Designing a minibinder against a bacterial glutaredoxin

The target was a glutaredoxin family protein from Gammaproteobacteria, or possibly one domain of it. The site lay along one of its β-strands and took in a neighboring helix and loop.

Target sequence: MSLQFSLYTRSRCGLCDLLHEDLLSLCRGRDVQVVSIDIDRDPALVQRYGLRVPVLVCEGRVICEGRLDREAVRAVLDRAAGRAEVN

Starting sequence of the 90-residue minibinder: MILRKFRIGDYTVEALIDPDEEGERAALFNIYDSDGNYVAEAASFSSEMYYEGEMIEDPSDDQLVDIALWALKGYFAEQGITDAEELPVN

Structure prediction before any mutation:
């Protein structure tokens, strides 16, 4: 029912912090959950995402990396709400 | 200020409510691995939310945690982790 974003991050990562804050701002007031994962605690995640963080994933797909893609995120949010219109 | 606590698989999840400066509430989960290391967090915002096919307007703190926990369990289930239980907070 509610939409989930997975945000893969590292400690002491300025781009990660910025994307996280911007994402939460876009998600405010929406029926969504943002899961932020510190990859350094899982070697498989370091192998997969270590050179790429921050990486935003939703429904098994990478939505954006490095910087927030507001249009891409908004499109996903609008699709989850069951509406085709975007203002 | 931990409101509720859960075990999901080998993870420990501590739930709390965090009102932001804009007056909205978020259900926050601090997620720890079996060694006690903080490994993730989840944030869910209070708004009009759908839970079990019904819209819930202005949920209570416990309802917000329940809804957010349901979503978090979905995240873990996609990873094959489905056993969960509520733990005493103390």
């Amino acid at each position: 029912m509610s939409l989930q974003f997975s945000l893969y991050t590292r400690s002491r990562c300025g781009l990660c912090d910025l994307l996280h804050e911007d994402l939460l701002s876009l998600c405010r007031g929406r029926d969504v959950q943002v899961v932020s994962i510190d990859i350094d605690r899982d070697p498989a995640l370091v192998q997969r995402y270590g050179l790429r963080v921050p990486v935003l994933v939703c429904e098994g797909r990478v939505i954006c990396e490095g910087r927030l893609d507001r249009e891409a995120v908004r499109a996903v949010l609008d699709r989850a709400a069951g509406r085709a219109e975007v203002n | 200020m931990i409101l509720r606590k859960f075990r999901i698989g080998d993870y420990t999840v501590e739930a709390l409510i965090d009102p932001d400066e804009e007056g909205e509430r978020a259900a926050l989960f601090n997620i720890y691995d079996s060694d006690g290391n903080y490994v993730a967090e989840a944030a869910s915002f209070s708004s009009e939310m759908y839970y079990e096919g019904e819209m819930i307007e202005d949920p209570s703190d416990d309802q917000l945690v329940d809804i957010a926990l349901w979503a978090l369990k979905g995240y873990f289930a996609e990873q094959g982790i489905t056993d969960a239980e509520e733990l005493p907070v103390n």

Every structure and binding outcome here was predicted by computation, and none was measured.

In the starting model, the binder's fourth strand paired with target Val34, Ser36 and Asp38 through backbone hydrogen bonds. The binder's helix lay against target Met1, Gln4, Gln33, Val35 and Ile37, while binder Asp20 and Glu22 formed salt bridges with target Arg28. All substitutions below were in the binder. Each candidate was made from, and compared with, the parent sequence, meaning the best design up to that point.

1. Glu41Met changed a residue in the pairing strand whose backbone hydrogen-bonded to that of target Ser36. The candidate came out far behind in the prediction, and no reliable binding arrangement emerged. Methionine can make the same backbone bond, so the loss probably involved the side chain, perhaps its missing charge.

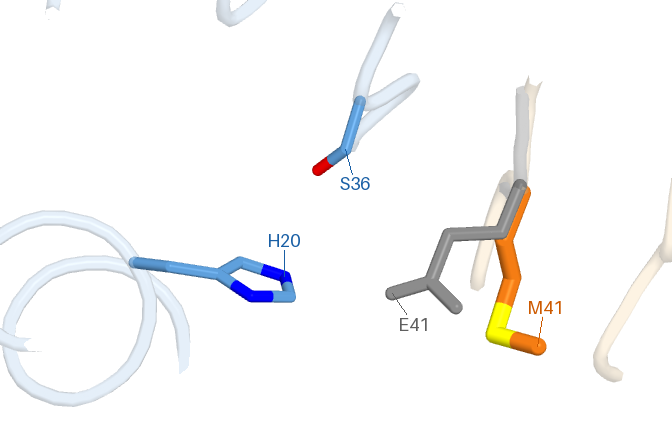
Glu41Met overlaid on the parent pose near target His20 and Ser36, with the old side chain gray, the new one orange and target residues blue. The close-ups each come from a single predicted structure, whose polar contacts are dashed; the text counts only contacts that most of the models share.

2. Gly74Thr added a side chain at a helix position that had no consistent contact with the target. The calculation strongly disfavored it and could not place the binder with confidence. A β-branched residue may have crowded the helix where glycine took up little room, although the contacts did not establish this.

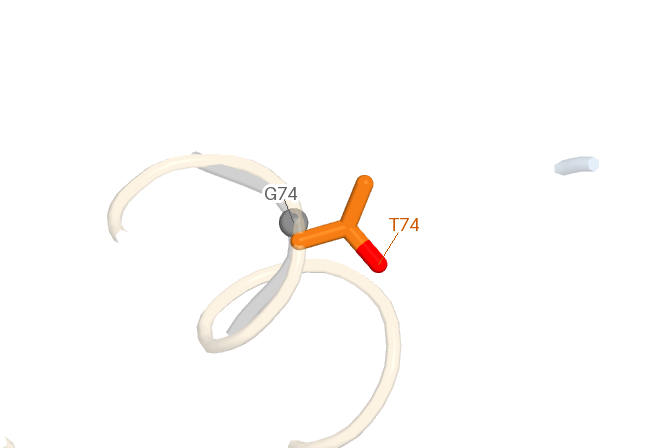
Gly74Thr overlaid on the parent pose, with no target residue close enough to draw.

3. Ala84Val enlarged a residue in the binder's seventh strand that made no regular target contact. It was expected to enhance affinity and became the parent sequence. Valine stayed off the interface too, so any benefit was presumably indirect, possibly from its preference for strands.

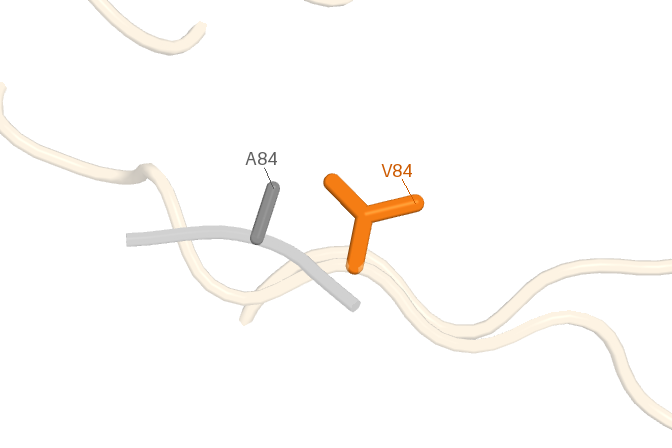
Ala84Val, with no target residue in range.

4. Glu48Lys reversed the charge of a loop residue that had no lasting contact with the target. This candidate was expected to reduce affinity sharply. The model gave no dependable complex, and the contacts offered no explanation.

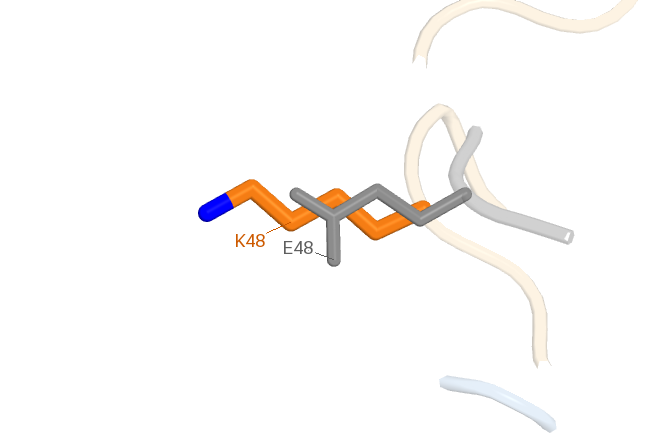
Glu48Lys, with no target residue near enough to show.

5. Ser44Ala removed the hydroxyl from a residue in the pairing strand that hydrogen-bonded to target Gln33. The prediction put it well behind the parent sequence, with the binder's placement unresolved. Alanine has no side-chain donor or acceptor, which suggested that the polar link to Gln33 helped hold the strands in register.

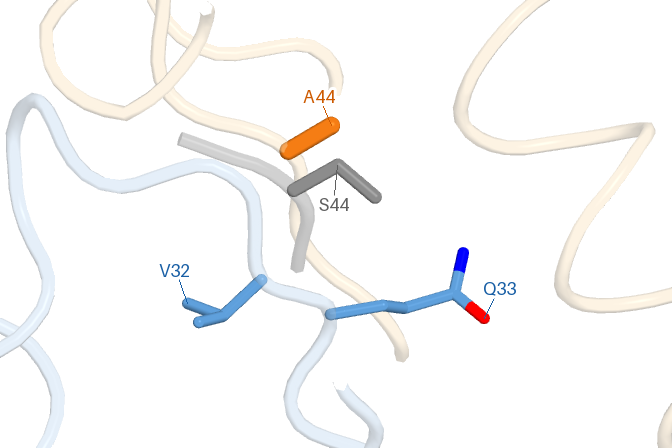
Ser44Ala overlaid on the parent pose, beside target Val32 and Gln33.

6. Glu24Trp, Ala40Trp and Phe45Tyr were made together. Binder Glu24 had grazed target Arg28 and Gly29, and Ala40 had rested on target Ile37. Phe45 had lain against target Leu24, Cys27 and Arg28, with a backbone hydrogen bond to Val32. The combination was heavily disfavored by the calculation and yielded no credible complex. Each new side chain was larger, so crowding was plausible, but no single substitution could be blamed.

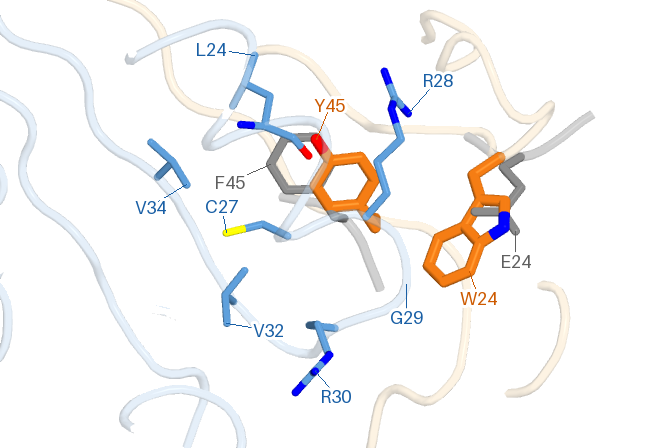
Phe45Tyr and Glu24Trp overlaid on the parent pose, with target residues including Leu24, Cys27, Arg28 and Val32.

7. Trp70Phe shrank an aromatic residue in the helix that had leaned on target Met1. The candidate came out ahead in the prediction and was carried forward. Phenylalanine made no persistent target contact, so the Met1 interaction appeared dispensable. The smaller ring may have suited the binder's own packing, but the contacts did not account for the gain.

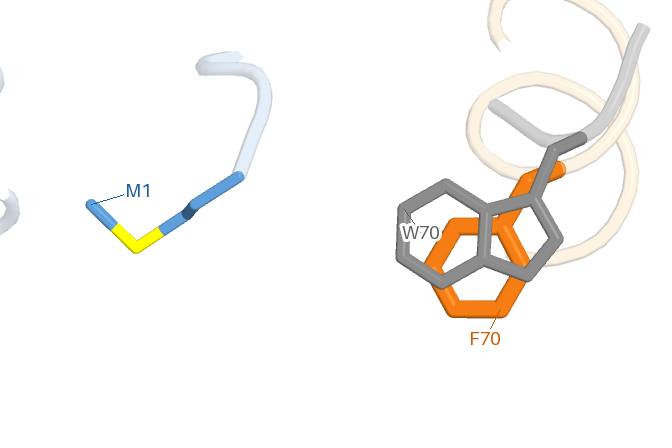
Trp70Phe and target Met1.

8. Glu48Lys was tried on the parent sequence that now carried Val84 and Phe70, where Glu48 still had no regular target partner. It was expected to reduce affinity, though less severely than in candidate 4. A complex was modelled, but the lysine found no consistent partner either, leaving the cause unclear.

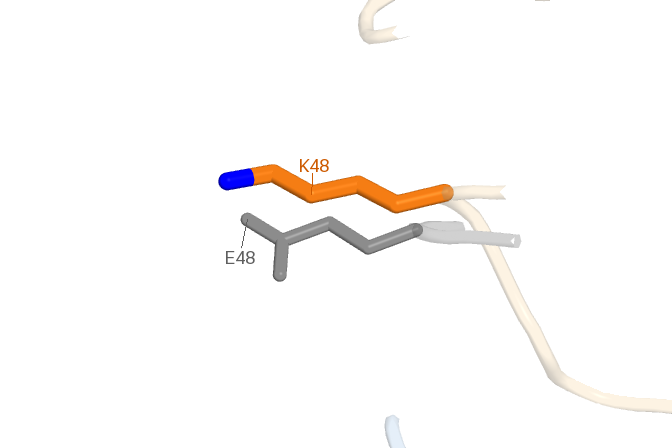
Glu48Lys, with no target residue within drawing distance.

9. Ser44Ile, Ala68Phe and Ala71Asp altered the residues around target Gln33. Ser44 had hydrogen-bonded to it, as had the backbone of Ala68. Ala71 had packed against it and made a backbone hydrogen bond to target Gln4. The candidate fell far behind in the prediction, with no trustworthy placement. Losing the hydroxyl, adding a bulky ring or pressing a charge against the target could each have disrupted this close fit.

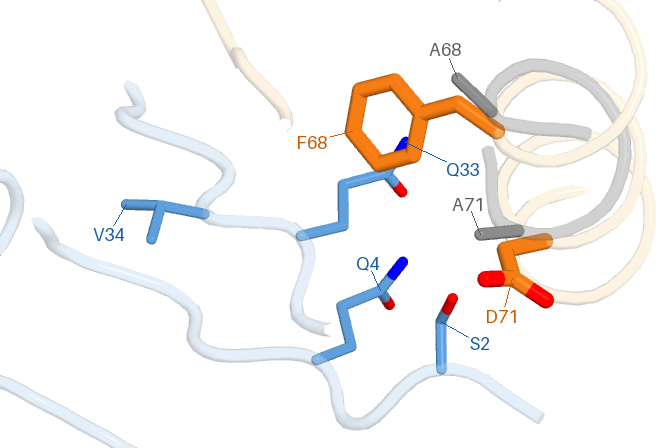
Ala71Asp and Ala68Phe overlaid on the parent pose, with target Ser2, Gln4, Gln33 and Val34.

10. Glu21Lys reversed a charge in the binder's acidic loop, at a position with no stable target contact. A large drop in affinity was predicted. The lysine made no stable contact either. Its neighbors Asp20 and Glu22 had paired with target Arg28 in the starting model, so a positive charge here may have weakened the loop's attraction to that arginine.

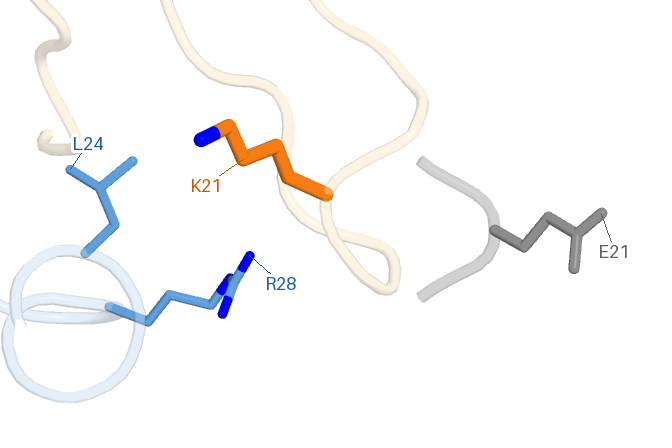
Glu21Lys with the parent binder laid onto the new pose, near target Leu24 and Arg28.

11. Glu48Lys was combined with Leu69Phe in the helix. Neither original residue had touched the target consistently. The calculation disfavored the pair by a wide margin and settled on no convincing complex. Glu48Lys had already been unfavorable alone, so the phenylalanine's own effect remained uncertain.

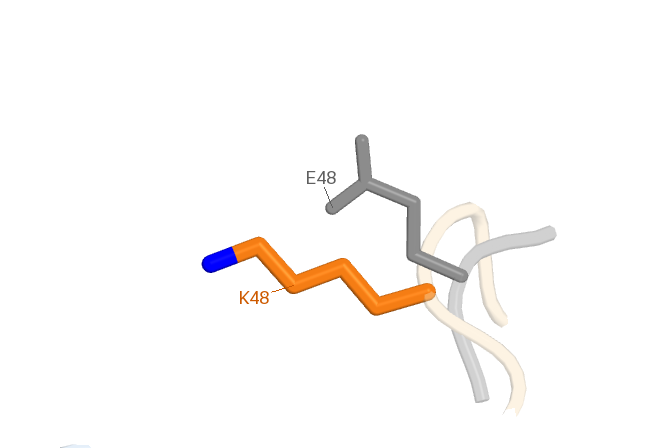
Glu48Lys, with no target residue close enough to appear.

12. Leu72Ile swapped in an isomer at a helix position whose backbone hydrogen-bonded to target Gln33. Affinity was expected to fall steeply, and the binder could not be positioned reliably. Isoleucine is similarly hydrophobic but branches closer to the backbone, so leucine's shape probably mattered for seating the helix.

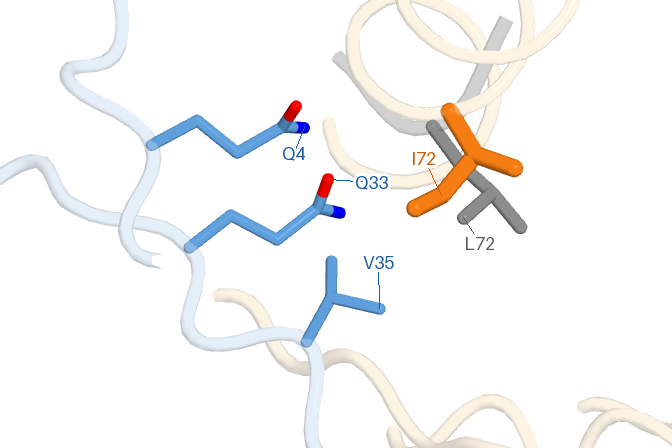
Leu72Ile overlaid on the parent pose, with target Gln4, Gln33 and Val35.

13. Glu48Lys was joined by Leu64Phe and Val65Ile, both in the helix. None of the original residues had a steady partner on the target. The calculation favored this candidate, and it became the parent sequence with all three substitutions. Lys48 brushed target Asp31, binder Glu24 now packed against target Gly29, and Phe64 and Ile65 stayed off the interface. The larger hydrophobic residues may have adjusted the binder's internal packing. Given the lysine's earlier results, its slight contact with an acidic residue was too little to credit it with the gain.

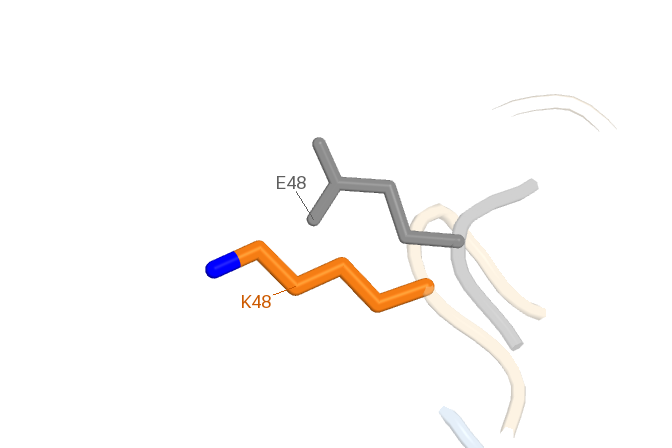
Glu48Lys, shown without any target residue.

14. Glu41Leu and Ser44Met made the pairing strand more hydrophobic. Glu41 had shared a backbone hydrogen bond with target Ser36, and Ser44 had hydrogen-bonded to target Gln33. This candidate came out a long way behind in the prediction. Leu41 kept the backbone bond, while Met44 lay against target Val32 and Gln33 without hydrogen bonding. The effects could not be separated, but together with candidates 1 and 5 the result suggested that both positions preferred their polar side chains.

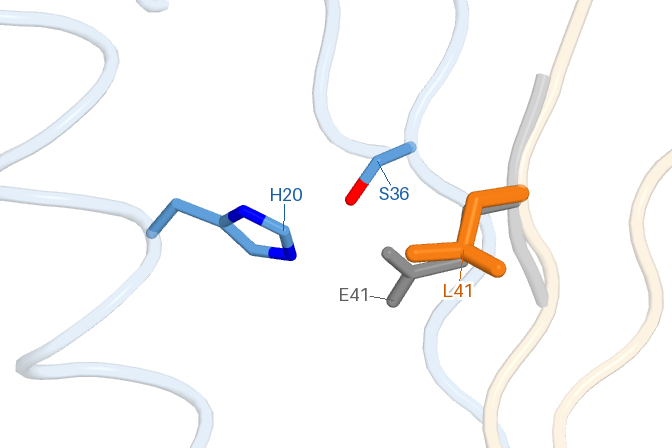
Glu41Leu beside target His20 and Ser36.

15. Phe45Pro was paired with Val84Ala, which restored the starting residue at that binder position. Phe45 had covered target Leu24, Cys27 and Arg28 and bonded to the backbone of Val32, whereas Val84 had no regular target contact. The candidate was expected to enhance affinity, and both substitutions were kept. Pro45 nestled against target Cys27 and Val32 and made a backbone hydrogen bond with Gly29. Binder Ser46 shifted from target Asp31 to Gly29 and Arg30, and binder Asn37 gained a hydrogen bond to target Arg41. Proline may have stiffened the loop in a shape that matched the target's. It was the likelier contributor, since Ala84 stayed off the interface, but it was never tested alone.

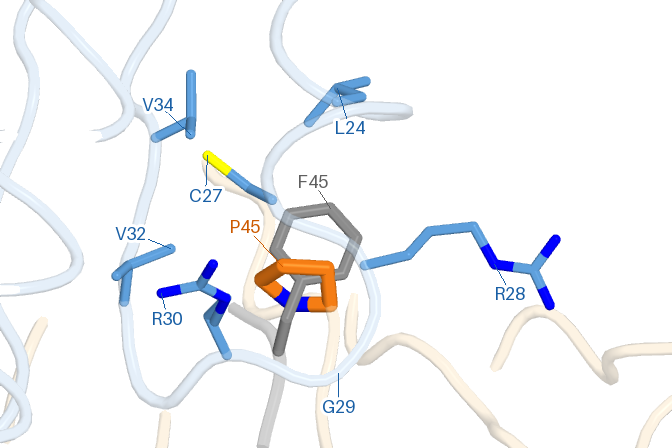
Phe45Pro with target residues including Leu24, Cys27, Gly29 and Val32.

16. Ala40Met lengthened the small side chain in the pairing strand that sat against target Ile37. It was strongly disfavored by the calculation. Met40 kept no consistent target contact, and binder Met49 lost its packing against target Asp31. The longer side chain probably did not fit and displaced the binder.

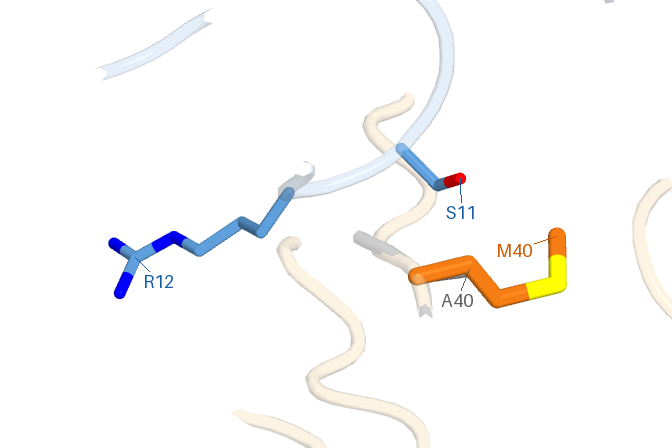
Ala40Met with the parent binder laid onto the new pose, near target Ser11 and Arg12.

17. Leu72Gln put a polar side chain at the helix position whose backbone bonded to target Gln33. The prediction left it far behind the parent sequence. Gln72 did hydrogen-bond to Gln33, but binder Ala42 and Ala68 lost their contacts with that residue, and Ala71 lost its bond to target Gln4. As with isoleucine, replacing leucine seemed to unseat the helix, and the glutamine's hydrogen bond did not compensate.

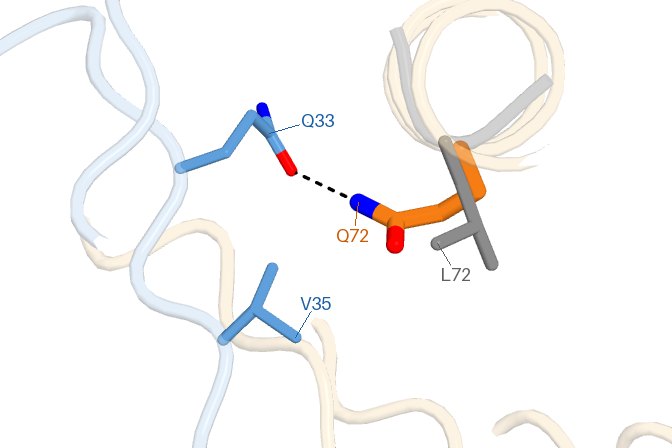
Leu72Gln with target Gln33 and Val35.

18. Ala40Glu introduced a charge where alanine packed against target Ile37. It was expected to reduce affinity greatly, and no well-defined complex was found. As with methionine, and perhaps tryptophan in candidate 6, lack of room was the likely cause. A carboxylate beside hydrophobic Ile37 and acidic Asp38 of the target may have added to the cost.

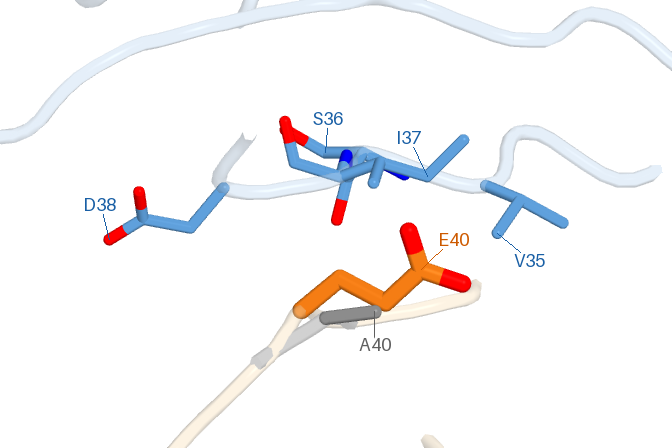
Ala40Glu overlaid on the parent pose, with target Val35, Ser36, Ile37 and Asp38.

The best design overall was candidate 15, which carried Phe45Pro, Glu48Lys, Leu64Phe, Val65Ile and Trp70Phe. It came out far ahead of the starting design in the prediction, and its interface was modelled with confidence.

Final sequence: MILRKFRIGDYTVEALIDPDEEGERAALFNIYDSDGNYVAEAASPSSKMYYEGEMIEDPSDDQFIDIALFALKGYFAEQGITDAEELPVN

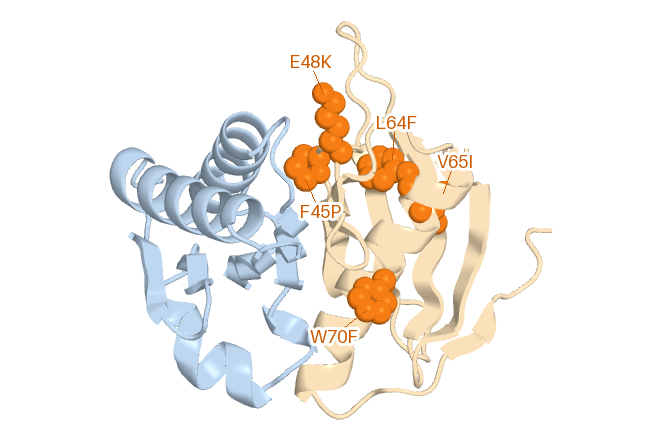
The final complex, with the target pale blue, the binder pale orange and the side chains that differ from the start as orange spheres.

The predictions favored a binder that paired its backbone with target Val34, Ser36 and Asp38, here through Ala43, Glu41 and Val39. That strand did best with a small alanine at position 40 against target Ile37, glutamate at 41, and serine at 44 to hydrogen-bond with target Gln33. In the helix, the favored arrangement kept glycine at 74 and leucine at 72, with Ala68 and Ala71 close to target Gln33 and Gln4. Binder Tyr75 covered target Val35 and Ile37, though it was never varied.

Around this core, the best model placed compact Pro45 against target Cys27 and Val32, an acidic loop with Asp20 facing target Arg28, and Asn37 against target Arg41. The calculations argued against larger residues at binder positions 40 and 74, hydrophobic replacements at 41 and 44, isoleucine or glutamine at 72, and a positive charge at 21. Lys48 was favored only in company with Phe64 and Ile65. Most predicted gains came with changes at the edge of the interface or away from it, while the strand pairing and the contacts around target Gln33 were best left intact.